Side-chain swaps in a minibinder against alkylmercury lyase

The target, alkylmercury lyase, possibly a single domain of it: MEITIQSFDGCPNRDLLEQRLAQALNSCGGDVTIAHHSVETPEDAARVGFRGSPTVLIDGVDPFAEGHAFVGLACRVYRTADGPSGSPSVAQLRAAIKDATTGQGEGSAL

The starting binder, 94 residues long: SELKEKVERAMEVLVNAVETKEEIKGAIAKVMEIVKGLSPEDRRAIIRVAGKLNFKILIGLEEAKSEEEKEELVKKAKEEIKKEFEELLKKLMQ

Folding the sequences together gives this model.
């Protein structure tokens, strides 16, 4: 499993995401690789489809993408059980990691 | 000095942006452009302050329930931006 953190350098919420992700992974069995990709310009944001800082990709997929296609060099707001936050909650991250680990097997049986 | 000028320009971006919700989403990109050419340490310090303020304002504007709440938020945000950037400038000029 590869997890990519996309952010701009200096983003205060990147630290929050890193802290919560470490906690979420502490309860996971298995090998996880964490990569960091800086997004520093509006042109880079457009090139990679950056949905704001920080973004977490699990095996190249954003599990928190909504139906909106916002792309840009901006701060990202996540909705959590405790209100708006600069990062998904630990619970949200754990759920996304579990979903990625189980894959999309339900659809392939038929 | 270049540092002082860029810190003041970054502050002005946020002050101007807080008056419109749409400009606040684009503010951090403008700040990042302004601070190019500064040392990595100075860039990160300015971006961190701007990012914290930008994020707080985004949430406040999205959650405001009336034009009166938005106007009060704008007034308070402008005061906070000026205070935080003045403190940042003092720290960076040491």

The site is mostly loops. The binder's second helix lies against target F8, L73 and A74. Its third helix runs from target D9, G10, P12 and D15 across C75 and V77 to R79 and P84 through G86.

All structures and outcomes here are computed, and none has been confirmed by experiment. Each mutant is compared with the parent, the best design so far. Swapped residues always belong to the binder.

The first mutant is R48I+F55H. R48 rests on target P12 and forms a salt bridge with D15, while F55 lies across target C75, V77, S85 and G86. The modelled interface deteriorates. I48 reaches only target G10, and H55 hydrogen-bonds to target N13 and the G86 backbone. These bonds apparently do not repay the lost packing and charge pairing.

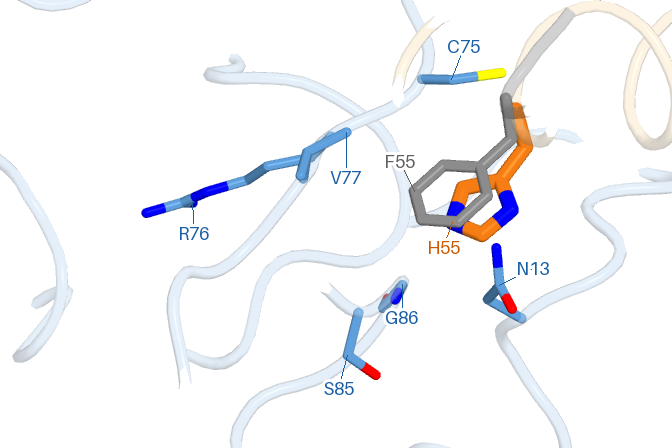
F55H near target N13, C75 and G86, with the old side chain gray, the new one orange and the target's residues blue. Each close-up shows one of several predicted models, with close polar atoms joined by dashes; a bond that most other predictions lack is treated as absent in the text.

I59M replaces a branched side chain touching target V77 and P84. The swap is expected to reduce affinity. Methionine keeps only P84, and binder R48 loses its salt bridge. A flexible chain may fill this spot less snugly.

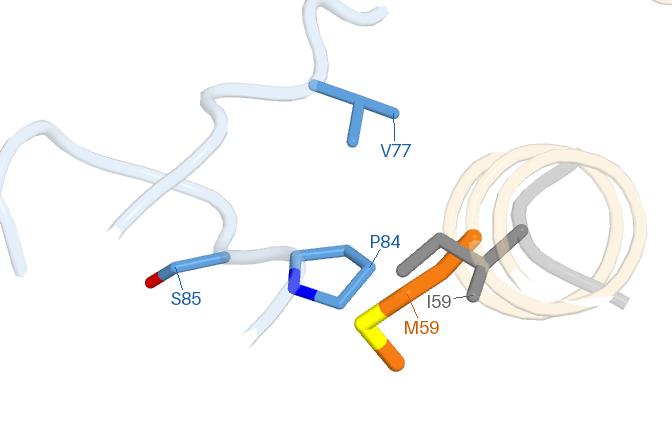
I59M with target V77, P84 and S85.

I59W puts a large aromatic ring at the same spot, against target V77 and P84. Here the modelled interface deteriorates too. Tryptophan also loses V77, suggesting that isoleucine's shape matters more than hydrophobic bulk.

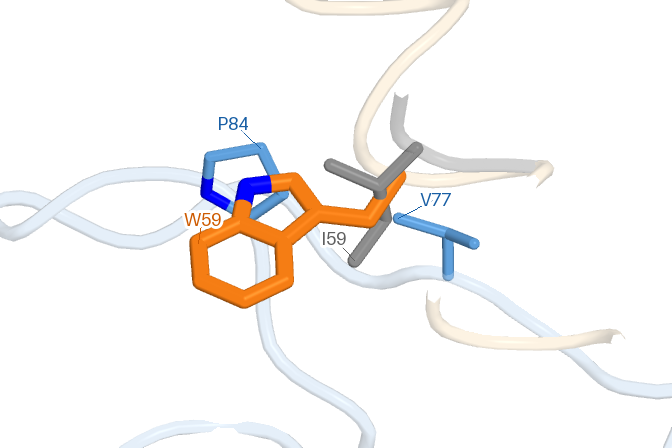
I59W beside target V77 and P84.

I28A shortens a residue that sits against target F8 and A74. Affinity is expected to fall sharply. Alanine reaches only F8, and binder N54 comes away from target C75. I28 probably anchors this nonpolar patch and supports the packing nearby.

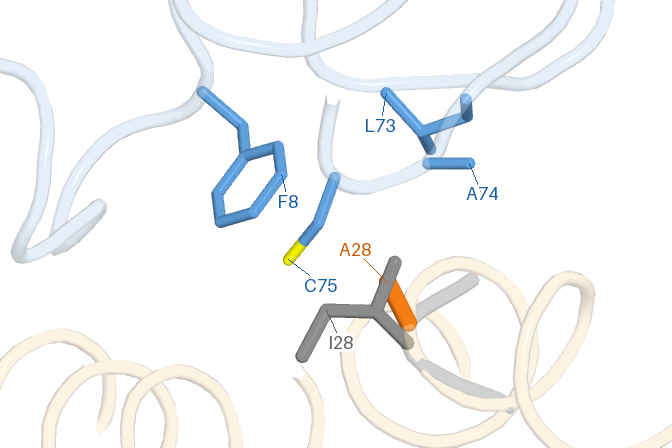
I28A among target F8, L73, A74 and C75.

In K36I+F55R, K36 has no lasting contact with the target, while F55 covers target C75, V77, S85 and G86. The modelled interface deteriorates badly. I36 remains uninvolved, and R55 meets only target N13 and G86. A long, charged chain with no acidic partner is the likelier culprit, though neither swap is tested alone.

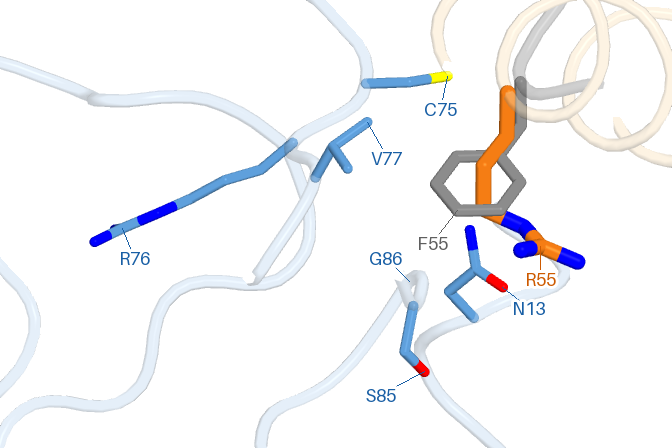
F55R near target N13, V77 and G86.

R44N+E63I changes two charged residues: R44 lies on target D9 and G10 and pairs with D9, and E63 pairs with target R79. This mutant is expected to reduce affinity. N44 only grazes D9 and G10, and I63 just brushes target P84. Both salt bridges vanish with little in return, and either loss could be responsible.

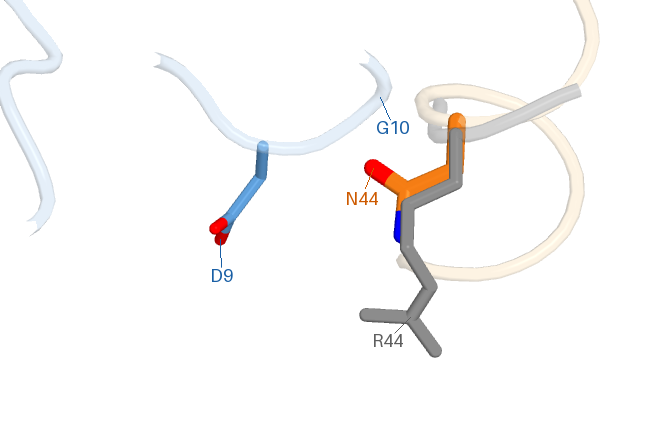
R44N with target D9 and G10.

R48E+G51A reverses the charge facing target P12 and D15 and adds a methyl group to a glycine that hardly reaches target P12 and C75. Expected affinity is essentially unchanged. E48 loses the salt bridge and meets target G10, while A51 settles against target F8 and P12. Gains and losses may cancel, and the parent stays.

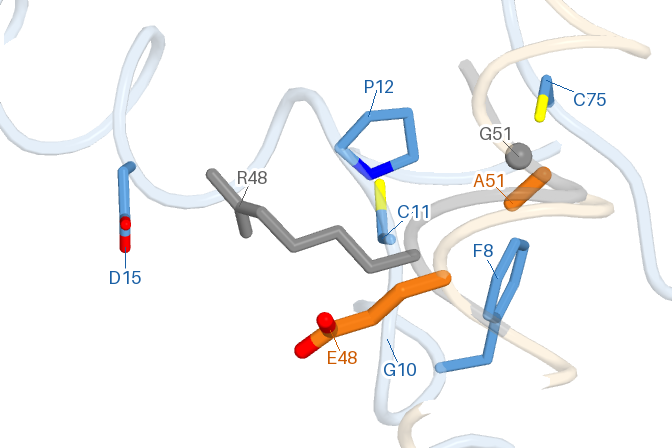
R48E+G51A near target F8, G10, P12 and D15.

In M32F+F55N, M32 touches target F8, E40 and L73, and F55 covers the surface from target C75 to G86. The result is a poorer modelled interface. F32 gives up E40, while N55 retains C75 and hydrogen-bonds to the target's R76 backbone. Lost packing at 55 or an awkward ring at 32 could explain it.

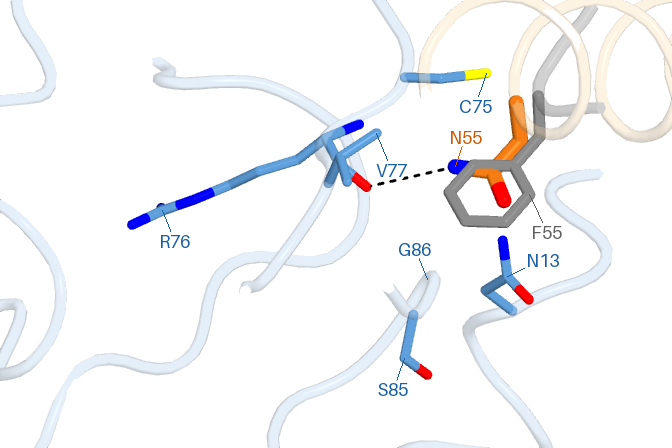
F55N with target C75, R76 and V77.

K52P+E63Y replaces a lysine skimming target P12 and the glutamate paired with target R79. Affinity is expected to drop. P52 meets target P12 and Y63 meets target P84, but the R79 pairing goes, and binder R48 and N54 lose their contacts. Proline cannot donate a backbone hydrogen bond, so it may distort the third helix.

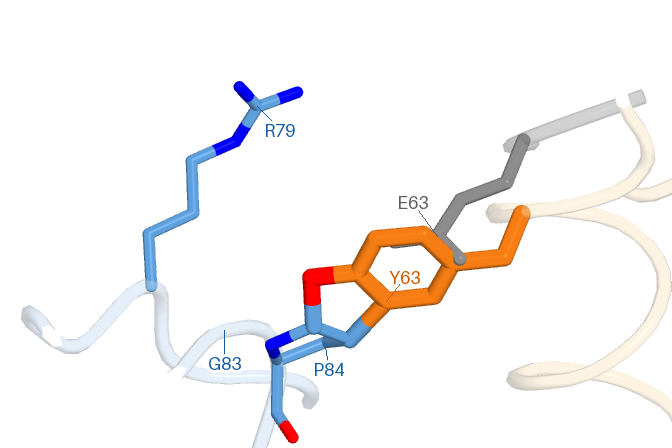
E63Y near target R79, G83 and P84.

I47R+F55S alters I47, which lies on target F8 and G10, and again removes the ring over target C75 and V77. The modelled interface holds roughly level, so neither swap is kept. R47 trades its packing for a salt bridge with target E40, and S55 hydrogen-bonds to target N13. Binder I28, I59 and E62 gain contacts, hinting that a small residue at 55 lets its neighbours approach.

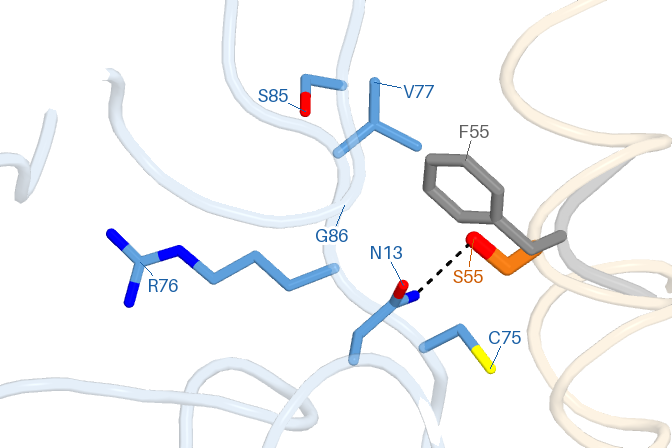
F55S with target N13, C75 and V77.

In K25E+E62P, K25 lightly brushes target F70, L73 and A74, and E62 pairs with target R79. Little change in affinity is expected, and the parent stands. E25 stays just as peripheral, while P62 has no lasting contact. The salt bridge from 62 thus seems dispensable.

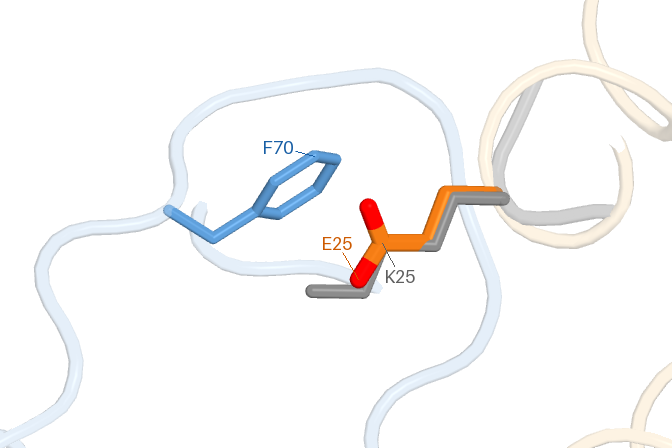
K25E beside target F70.

G51A+K52A changes adjacent residues that only skim the target, G51 at P12 and C75, and K52 at P12. The pair is expected to enhance affinity and becomes the parent. A51 fits against target F8 and P12, while A52 remains marginal. The added methyl plausibly fills a gap, and alanine favors helices, but the two contributions cannot be separated.

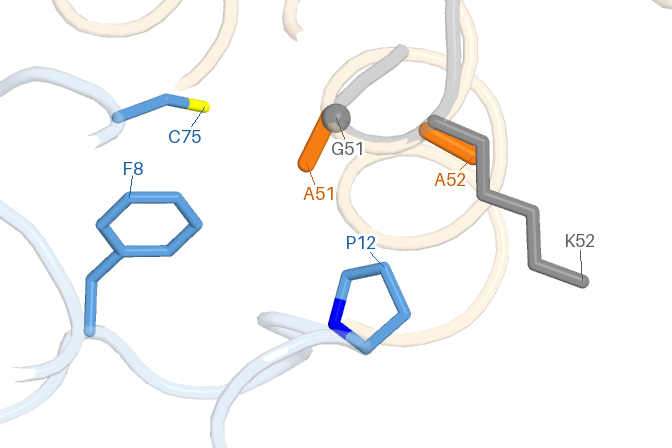
G51A+K52A with target F8, P12 and C75.

I28F+E62D enlarges the residue on target F8 and A74 and shortens the one paired with target R79. The modelled interface deteriorates severely. F28 loses A74, D62 makes no lasting contact, and binder E63 leaves target P84. Since losing that salt bridge was tolerated earlier, suspicion falls on the ring at 28.

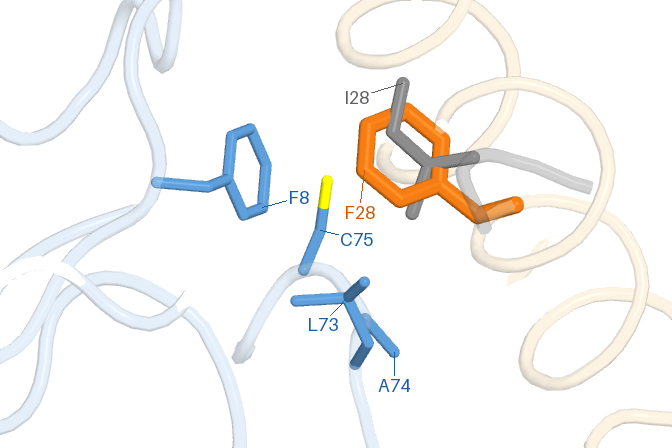
I28F among target F8, L73, A74 and C75.

N54F replaces a small polar residue resting on target C75. It is expected to reduce affinity greatly. F54 still touches C75, but binder I28 loses target A74. The ring may crowd the area, and this is another large setback in which that contact disappears.

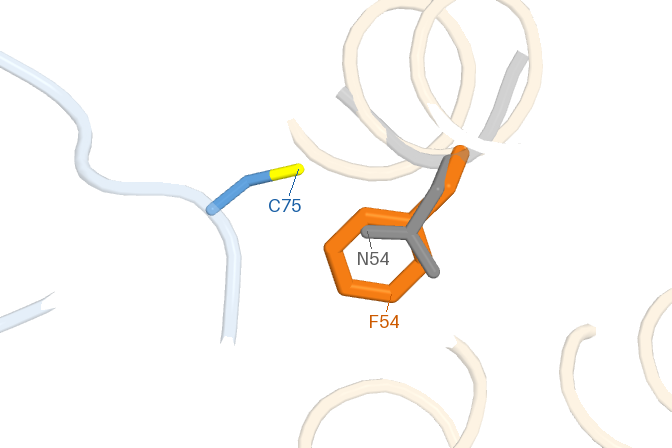
N54F beside target C75.

R48Y changes an arginine that, in this parent, rests on target P12 without a steady salt bridge. The modelled interface is about as good as before, and R48 stays. Tyrosine also lies on P12, so covering the proline may be enough here.

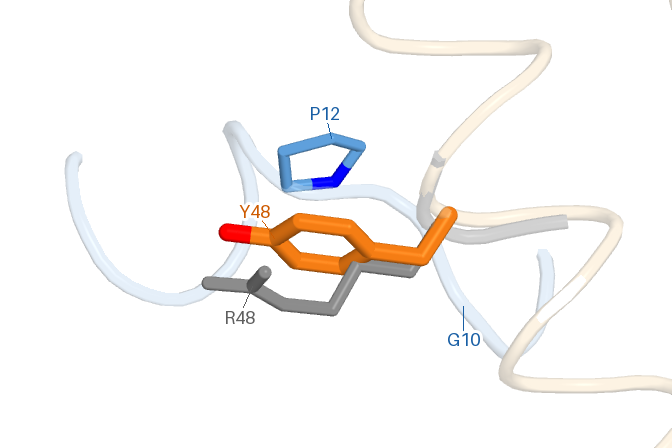
R48Y with target G10 and P12.

F55T removes the ring spanning target C75, V77, S85 and G86. The modelled interface improves, making this the new parent. T55 hydrogen-bonds to target N13, while binder I28 gains target C75, I59 gains target S85 and E62 gains target P84. Serine produced the same pattern, so a small hydroxyl residue seems to allow closer seating. Histidine also bonded to N13, in a poorer mutant, suggesting that size matters as well.

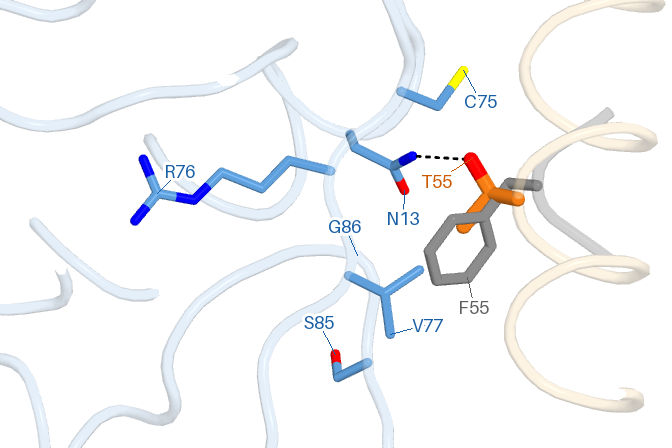
F55T near target N13, C75 and V77.

In M32I+E62M, M32 touches target F8, E40 and L73, while E62 pairs with target R79 and rests on P84. The mutant is expected to enhance affinity, and both swaps are kept. I32 retains F8 and L73, M62 lies along target V77, R79 and P84, and binder K25 gains target A74. Broader nonpolar packing may outweigh the lost salt bridge, though neither swap is isolated.

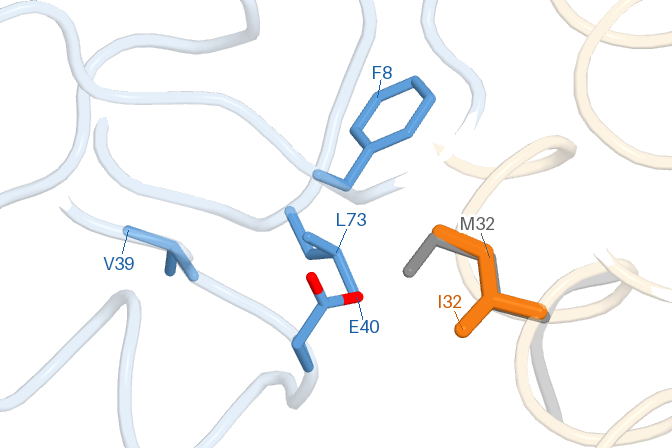
M32I with target F8, V39, E40 and L73.

The best design carries M32I+G51A+K52A+F55T+E62M, and its confidently modelled interface is far better than the starting one: SELKEKVERAMEVLVNAVETKEEIKGAIAKVIEIVKGLSPEDRRAIIRVAAALNTKILIGLMEAKSEEEKEELVKKAKEEIKKEFEELLKKLMQ

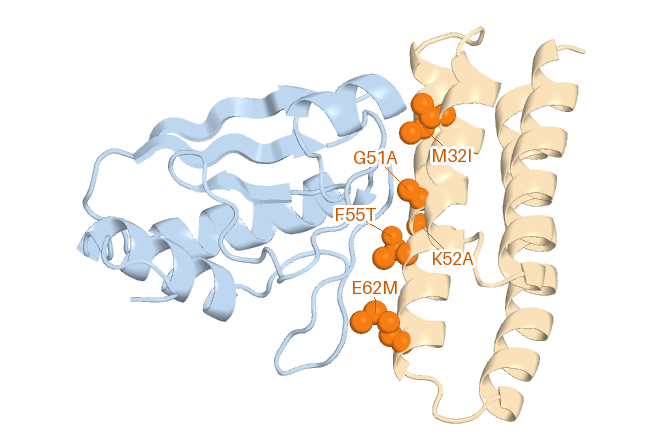
The whole final complex, with the target pale blue, the binder pale orange and the side chains that differ from the start as orange spheres.

The predictions favor closely fitted nonpolar side chains on this target. Binder I28 against target F8, A74 and C75 appears central, with I32 and I47 also covering F8. I59 suits target V77 and P84, alongside M62. The positions between favor small residues: alanine at 51 against target F8 and P12, asparagine at 54 against target C75, and threonine at 55 for a hydrogen bond to target N13.

Charge pairing looks less decisive. Binder R44 with target D9 is worth retaining, although it is never tested alone, while 48 accepts tyrosine and 62 can do without its charge. The predictions argue against shrinking 28, placing aromatic rings at 54 or 59 and probably 28, or using methionine at 59. Less certainly, they also disfavor arginine at 55 and proline at 52.